# Fitting a nanobody to the helix and strands of a SirA family protein

How does a binder grip a surface with few charges to pair with? The site considered here, on a SirA family protein from Paracoccaceae, spans a helix and neighbouring strands. Many of its residues are small or nonpolar, with a few rings among them, and a nanobody has to find enough in that modest chemistry to recognize.

The target sequence: MNTGVGQGEVELDCEGLLCPLPVLRARKRLLAMAPGQVLALRASDAMAAVDLPHFCAGAGHEFLGAESVGAVTVYRIRRGADQQNAGE

The starting nanobody: ELQLVESGGGLVQAGGSLTVSCAASGFVSGILVDGWSRQAPGKERELVAAIIFGKFLVYADTVKGRFTISRDNAKNTLYLQMNSLKPEDTAMYYCAKYVPRGGGLIAYWGQGTQVTVSG

Folding the sequences together gives this model.
């Protein structure tokens, strides 16, 4: 019995938005998601292919891939674990 | 020191095909993205194709279905196969490698190779 359908992908439409807006929108949305959830981000700005992987590496999210869908690219990003505040 | 040299540009008729190449020499570790950008006269440079982490391919809408980016790791060479060329593809084509540095990204660029599409 398949019971694993409780978590869908979170969608974010950034079509038509230019750098840096797709990254800024992704950052805000990912912070509101639980760790392990997947963001499906639609973007048409080609620079998202540079900015989103860089953002993921710095913020501790997992870059899952990029897929062409018509006029846009859909980027999939897994929300990473909550960052430890090291204090100091 | 990473150096990038593009080649293979030229004059081609509309509807034709052309492959441009980018040979890399020297080393930089941590390359996130290999890319091709173009700049037409009077326009801003725009990214047209990219390989993310050496495996995910992305294309600008204006070239999807017509251009193919690829990389030969043994030769340290990046390619752009351009098919069904249109006059609006006329531009100087630059390869780039994007590397994380100090919290940001640095792009290493080649000198460019001119592609001119007539007709």
């Amino acid at each position: 019995m398949n019971t694993g359908v409780g978590q869908g992908e979170v969608e974010l439409d950034c079509e038509g938005l230019l750098c840096p807006l797709p990254v800024l929108r992704a950052r805000k949305r990912l912070l509101a998601m639980a760790p392990g959830q997947v963001l499906a981000l639609r973007a048409s700005d080609a620079m998202a292919a540079v900015d989103l992987p860089h953002f993921c590496a710095g913020a501790g999210h997992e870059f899952l891939g990029a897929e062409s869908v018509g006029a846009v690219t859909v980027y999939r990003i897994r929300r990473g674990a909550d960052q430890q505040n090291a204090g100091e | 020191e990473l150096q990038l040299v593009e080649s293979g540009g030229g004059l081609v008729q509309a509807g034709g095909s052309l492959t441009v190449s980018c040979a890399a020499s020297g080393f930089v570790s941590g390359i996130l993205v290999d890319g091709w950008s173009r700049q037409a006269p009077g326009k801003e440079r725009e990214l047209v194709a990219a390989i993310i982490f050496g495996k995910f391919l992305v294309y600008a809408d204006t070239v999807k279905g017509r251009f193919t980016i690829s990389r030969d790791n043994a030769k340290n060479t990046l390619y752009l196969q351009m098919n069904s060329l249109k006059p609006e593809d006329t531009a100087m084509y630059y390869c780039a490698k994007y590397v994380p540095r100090g919290g940001g990204l640095i792009a290493y660029w080649g000198q460019g190779t001119q592609v001119t599409v007539s007709g």

Residues are numbered sequentially along each chain, with no antibody numbering scheme. Every structure here, like every gain, loss or tie, is a computational estimate rather than a measurement.

In the starting model, the nanobody's CDR1 and CDR3 loops meet the target helix at Val50 and His54. CDR2 reaches from that helix to the target strand carrying Phe63, while framework residues touch the target's Ala46, Met47, Gly70 and Ala71. Each variant below makes one mutation in the parent sequence, meaning the best nanobody so far, and is compared with it.

## Val58→Thr

Val58, in CDR2, rests against Ala49 of the target helix. Threonine keeps its branched shape but trades a methyl group for a hydroxyl. With this mutation in place, the target is predicted to be engaged far worse than by the parent sequence.

The model finds no reliable binding arrangement, and valine stays. A plausible reason is that the hydroxyl must shed water beside an alanine side chain that offers no hydrogen bond in return.

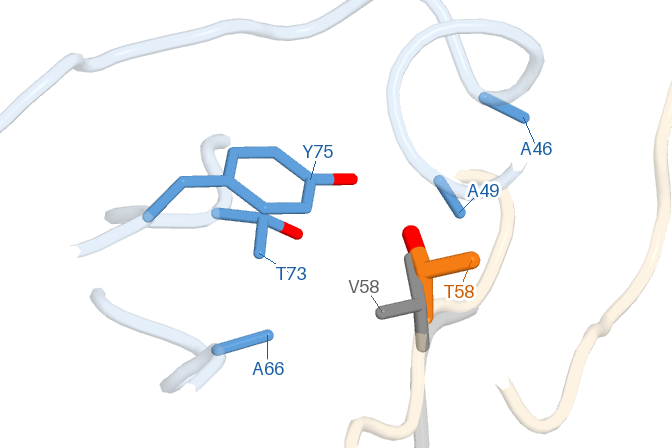
Val58→Thr laid onto the parent's pose near target Ala46, Ala49 and Tyr75, with the old side chain gray, the new one orange and target residues blue. In every panel, a dashed line is a polar contact in that particular model; the text follows the consensus of the predictions, so the two can differ.

## Ile52→Val

Ile52, also in CDR2, bridges the target's helix and strand by touching Ala49, Pro53 and Phe63. Valine is one carbon shorter. Predicted binding with this mutation worsens sharply.

The variant cannot be placed on the target with confidence, so isoleucine remains. Its extra reach may be needed to fill the nonpolar space between helix and strand.

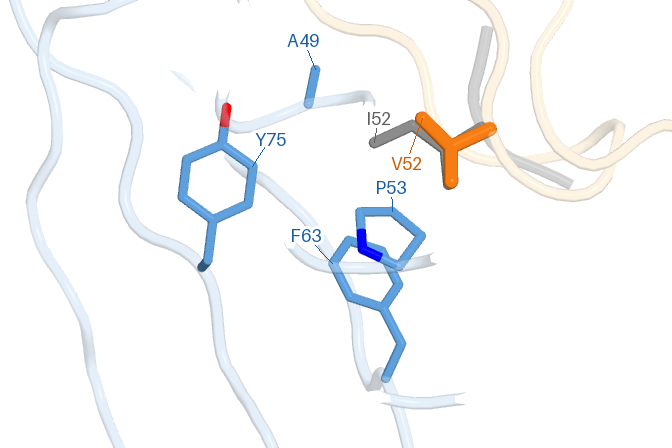
Ile52→Val beside target Ala49, Pro53, Phe63 and Tyr75.

## Ala50→Tyr

The nanobody's Ala50, in CDR2, only grazes target Ala49, and tyrosine puts a large ring in its place. Per the model, binding moves downward relative to the parent sequence.

The tyrosine finds no lasting contact, and the interface shifts around it. Nanobody Phe53 gains target Ala57, and nanobody Tyr59 and Lys64 form hydrogen bonds with target Ser68. Meanwhile Lys64 loses its bond to the target's Gly70 backbone, and nanobody Ile52 and Val58 both leave target Ala49. The ring seems to prise its neighbours off the helix, and alanine is kept.

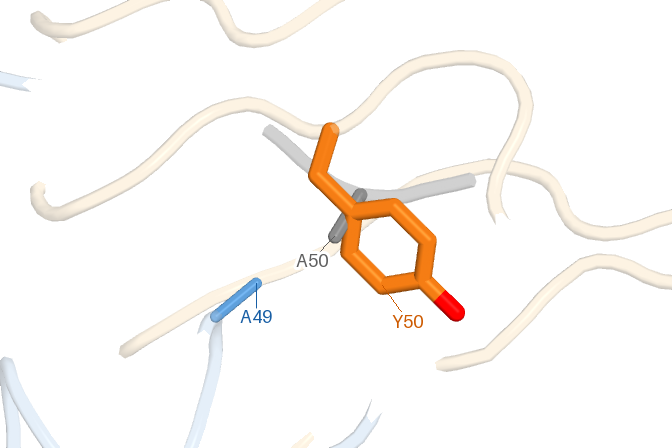
Ala50→Tyr next to target Ala49.

## Phe53→Tyr

Phe53 of CDR2 lies against the target's Pro53 and Phe63. Tyrosine adds a hydroxyl to the tip of its ring. With tyrosine in place, the modelled nanobody engages the target better than the parent sequence does.

The ring stays on target Phe63, gives up Pro53 and makes no new hydrogen bond to the target, so the contacts do not explain the gain. Perhaps a polar tip suits a partly exposed position. Tyr53 joins the parent sequence.

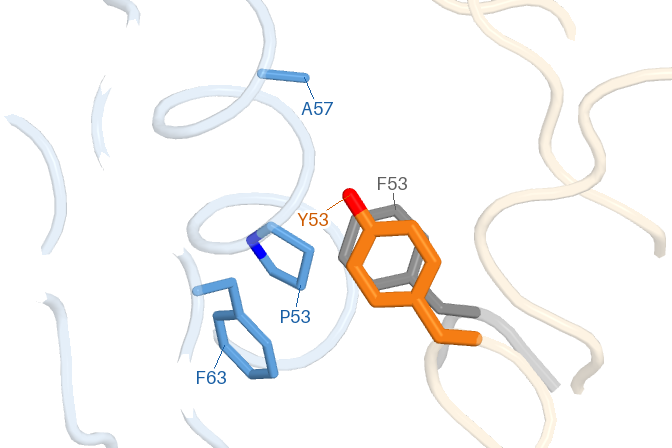
Phe53→Tyr with target Pro53, Ala57 and Phe63.

## Gly104→Ser

Gly104, in CDR3, forms a hydrogen bond to target His54 through its backbone. Serine adds a small polar side chain. Computed binding with this mutation improves.

The backbone bond disappears, and serine only brushes His54, which leaves the benefit unexplained by contacts. Serine is less flexible than glycine and might steady the loop. Ser104 is carried forward.

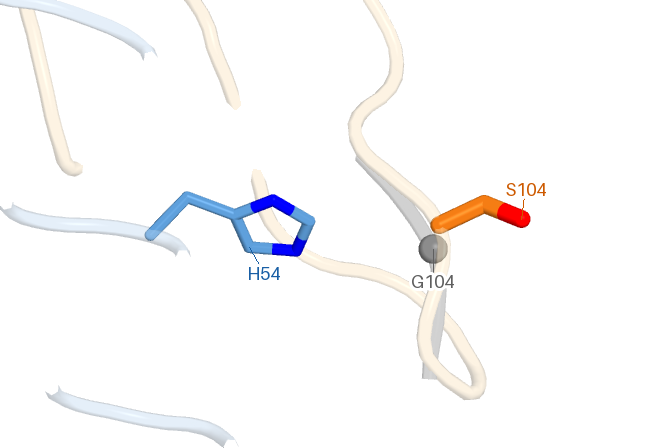
Gly104→Ser near target His54.

## Phe56→Trp

Phe56 of CDR2 lies along the target strand, over Phe63, Leu64 and Gly65. Tryptophan replaces its single ring with a fused pair. Relative to the parent sequence, the model moves binding upward.

Trp56 keeps those contacts and extends to target Ala66. Because glycine has no side chain, the strand at Gly65 offers open backbone, which a broader ring probably covers more fully. The parent sequence takes on Trp56.

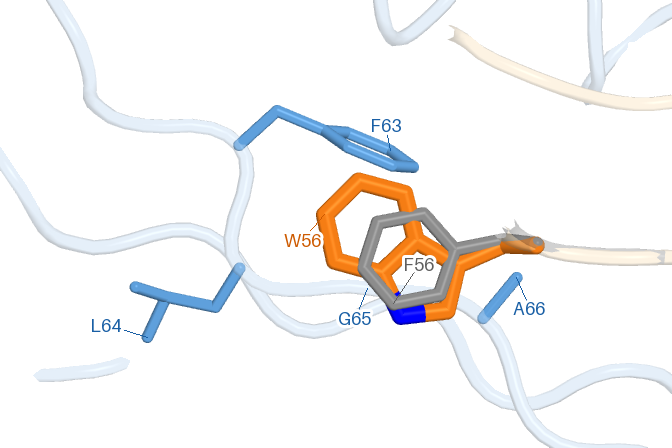
Phe56→Trp along target Phe63, Leu64, Gly65 and Ala66.

## Trp56→Ile

Trp56 now covers the target strand from Phe63 to Ala66. Isoleucine is also hydrophobic, but compact and branched. With it in place, predicted engagement is far poorer than for the parent sequence.

No convincing complex emerges, and tryptophan stays. Being nonpolar is apparently not enough here, since isoleucine lacks the flat face that both phenylalanine and tryptophan lay on the strand.

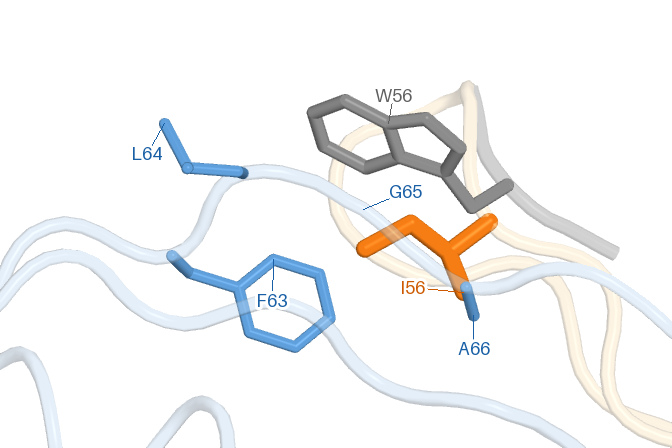
Trp56→Ile laid onto the parent's pose, with target Phe63 through Ala66.

## Val33→Tyr

Val33, in CDR1, meets Val50 of the target helix, one small branched side chain against another. Tyrosine is much longer and ends in a hydroxyl. Modelled binding with this mutation worsens greatly.

The nanobody no longer has a well-defined position on the target. The likely cause is crowding, with a ring forced into space that suits valine. Val33 is retained.

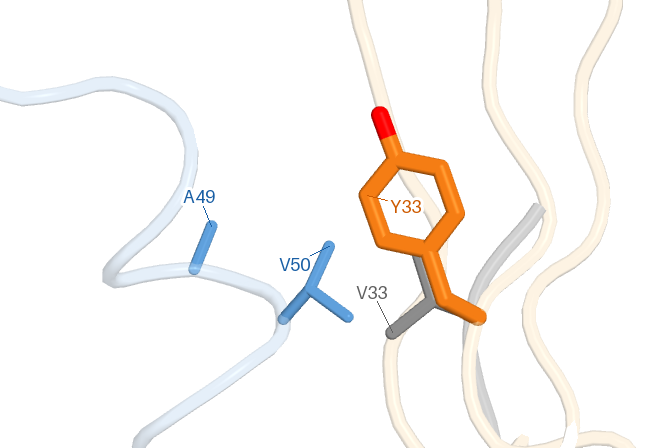
Val33→Tyr facing target Ala49 and Val50.

## Ile52→Val in the updated parent sequence

Ile52 still touches target Ala49, Pro53 and Phe63, but this time it is shortened in a nanobody carrying Tyr53, Trp56 and Ser104. According to the model, binding moves down from the parent's level.

The loss is milder than before, and valine reaches the same target residues, presumably less snugly. The intervening mutations may together hold the complex in place despite the looser fit, an example of how a mutation's cost can depend on its background. Isoleucine stays.

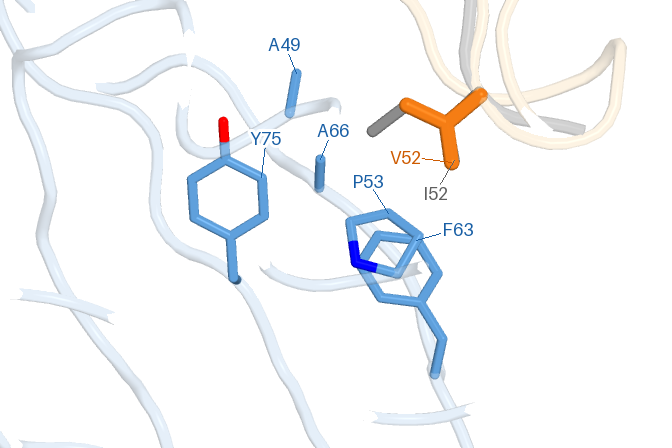
Ile52→Val among target Ala49, Pro53, Phe63, Ala66 and Tyr75.

## Pro100→His

Pro100 sits in CDR3 without any persistent contact with the target. Histidine frees the backbone from proline's ring and brings a side chain that can donate or accept hydrogen bonds. With His100 in place, the target is expected to be engaged better than by the parent sequence.

His100 forms a hydrogen bond to target His54 and nestles against both His54 and Ala57. Nanobody Leu105 also gains target Val50. Elsewhere, nanobody Leu32 loses a contact with target Pro53, and nanobody Lys64 loses a bond to the target's Val72 backbone. The added hold on the helix seems to outweigh these losses, and His100 enters the parent sequence.

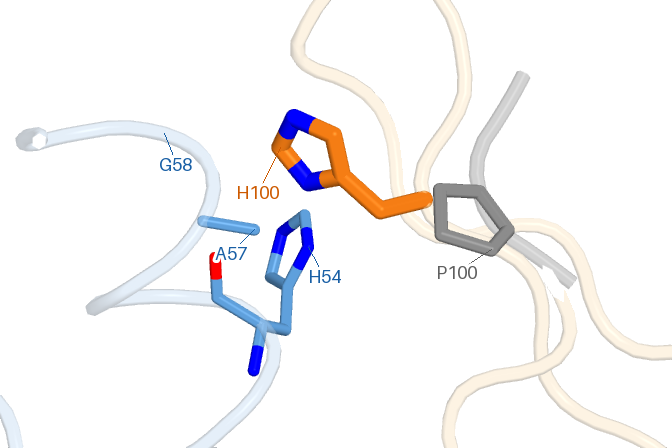
Pro100→His with target His54, Ala57 and Gly58.

## Tyr98→Gly

Tyr98, in CDR3, leans on target Val50. Glycine removes the side chain altogether. Predicted binding with this mutation falls steeply.

The model cannot settle on a complex, and tyrosine remains. Deleting the ring probably leaves a gap beside Val50, and glycine may also loosen the loop.

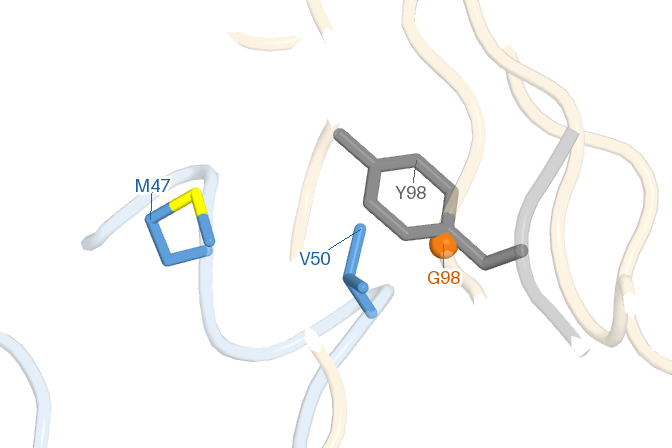
Tyr98→Gly near target Met47 and Val50.

## Val33→Asp

The nanobody's Val33 makes a nonpolar contact with target Val50. Aspartate is of similar size but negatively charged. Per the model, binding moves far below that of the parent sequence.

No trustworthy bound structure results, and valine is kept. Burying a charge against the target's valine is likely to be costly. Taken with the tyrosine variant, this suggests that the position needs a side chain that is both small and nonpolar.

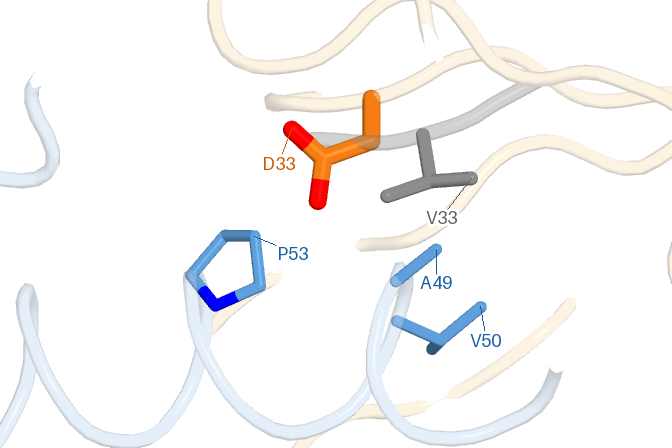
Val33→Asp facing target Ala49, Val50 and Pro53.

## Trp56→Leu

Leucine, which branches farther from the backbone than isoleucine, replaces the tryptophan lying on target Phe63 through Ala66. With this mutation in place, the model has the target engaged much more weakly than by the parent sequence.

The variant's placement is uncertain, so Trp56 stays. Both aliphatic replacements fare badly where both aromatic residues form a complex, which strengthens the inference that this strand favors a flat ring.

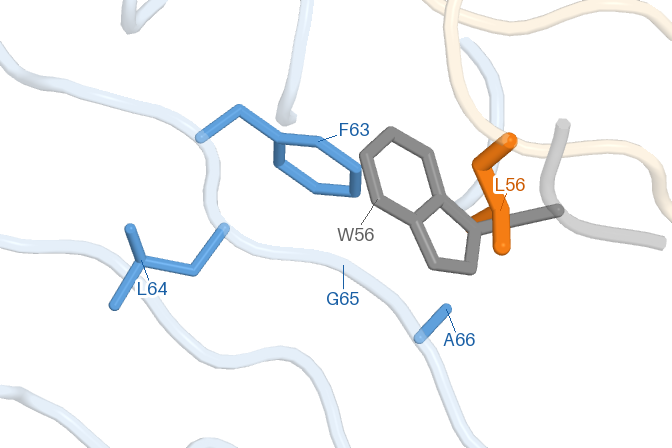
Trp56→Leu along target Phe63, Leu64, Gly65 and Ala66.

## Tyr98→Phe

Tyr98 contacts target Val50, and phenylalanine removes only its hydroxyl. Computed binding with this mutation holds at about the parent's level.

Phe98 rests on Val50 as tyrosine does, suggesting that the ring does the work and the hydroxyl adds little. With no clear gain, the parent sequence keeps Tyr98.

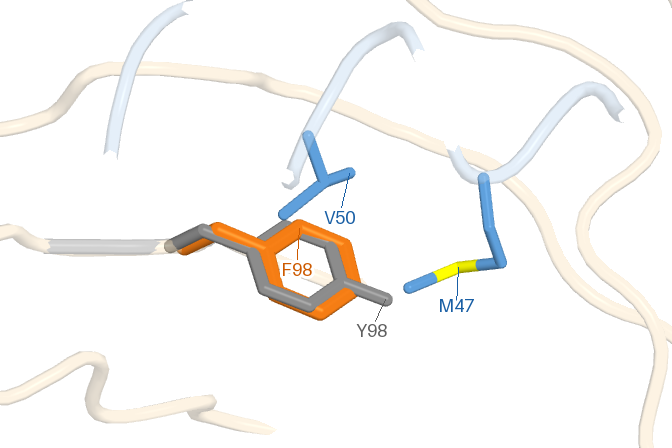
Tyr98→Phe beside target Met47 and Val50.

## Ile52→Met

Ile52 sits among target Ala49, Pro53 and Phe63. Methionine has a similar volume, drawn out into a flexible, unbranched chain. Modelled binding moves sharply downward from that of the parent sequence.

The prediction gives no dependable complex, and isoleucine remains. Since both a shorter and a longer nonpolar side chain lose ground, this spot appears to select for shape as well as hydrophobicity.

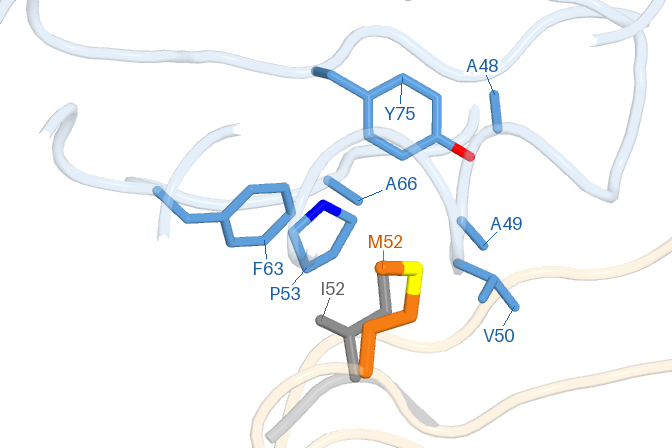
Ile52→Met laid onto the parent's pose, with target residues including Ala49, Pro53 and Phe63.

## Tyr98→Leu

Here the ring that Tyr98 sets against target Val50 becomes a smaller, branched hydrocarbon. With leucine in place, the target is predicted to be engaged far less well than by the parent sequence.

Leu98 still touches Val50, but nanobody Leu105 loses its own contact with that target residue. An aromatic ring at 98 may therefore both cover Val50 and support the neighbouring part of CDR3, which would fit the phenylalanine and glycine results too. Tyr98 stays.

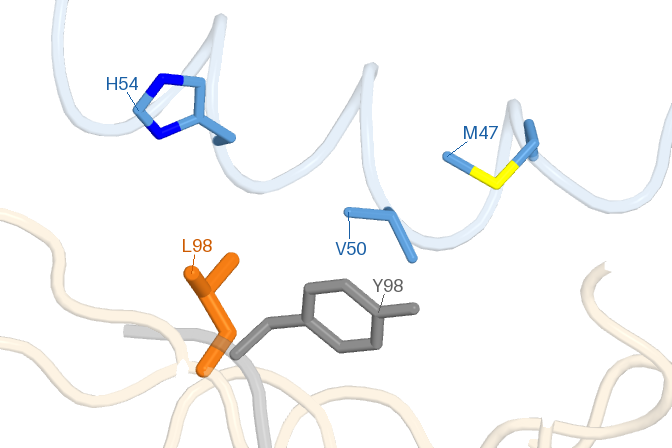
Tyr98→Leu with target Met47, Val50 and His54.

## Val58→Tyr

Val58 touches target Ala49, and tyrosine brings a much larger side chain to that spot. Predicted binding with this mutation worsens.

Tyr58 keeps Ala49 and adds target Ala46, while nanobody Lys64 gains a hydrogen bond to target Ser68. However, nanobody Leu47 loses target Met47, and Trp56 loses target Ala66. The ring seems to win its place by disturbing packing nearby, so valine is kept.

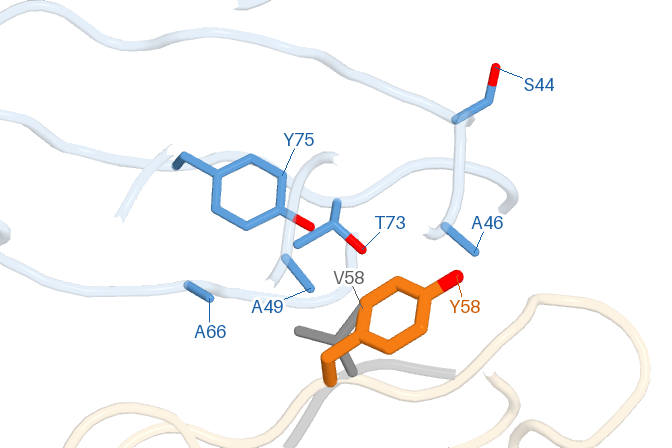
Val58→Tyr among target residues including Ala46, Ala49 and Ala66.

## The resulting nanobody

The best design carries Phe53→Tyr, Phe56→Trp, Pro100→His and Gly104→Ser. It is predicted to bind far better than the starting nanobody, and its interface is modelled with confidence.

Its sequence: ELQLVESGGGLVQAGGSLTVSCAASGFVSGILVDGWSRQAPGKERELVAAIIYGKWLVYADTVKGRFTISRDNAKNTLYLQMNSLKPEDTAMYYCAKYVHRGGSLIAYWGQGTQVTVSG

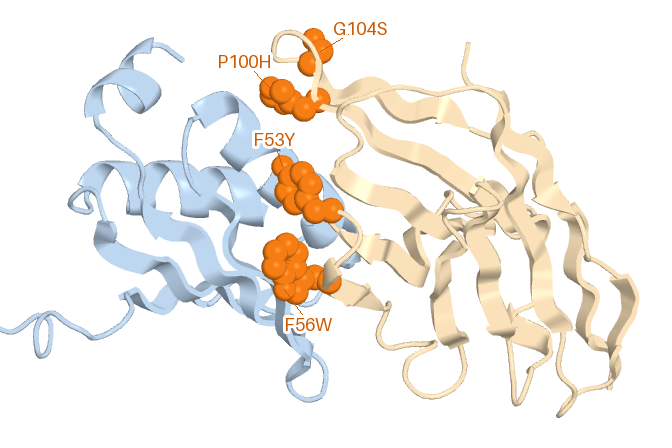
The whole final complex, with the target pale blue, the nanobody pale orange and the side chains that differ from the start as orange spheres.

## What this target wants from a binder

The predictions favor a closely fitted nonpolar centre: nanobody Val33 against target Val50, Val58 against target Ala49, and Ile52 between the target's Ala49, Pro53 and Phe63. Every replacement tried at these positions lowers predicted binding.

Around that centre, they favor rings. Tryptophan is the best residue tried at nanobody position 56, where it covers the target strand from Phe63 to Ala66. Tyrosine is preferred to phenylalanine at nanobody position 53, beside target Phe63, and either serves at 98, over target Val50. Target His54 offers a polar foothold, met by nanobody His100. Serine is favored over glycine at nanobody position 104, though its contacts do not show why.

The models argue against a charge at nanobody position 33, a small polar residue at 58, bulky rings at 33, 50 or 58, a reshaped side chain at 52, and giving up the aromatic ring at 56 or 98. On this surface, a new contact is a poor predicted trade when it disturbs the nonpolar packing at the centre.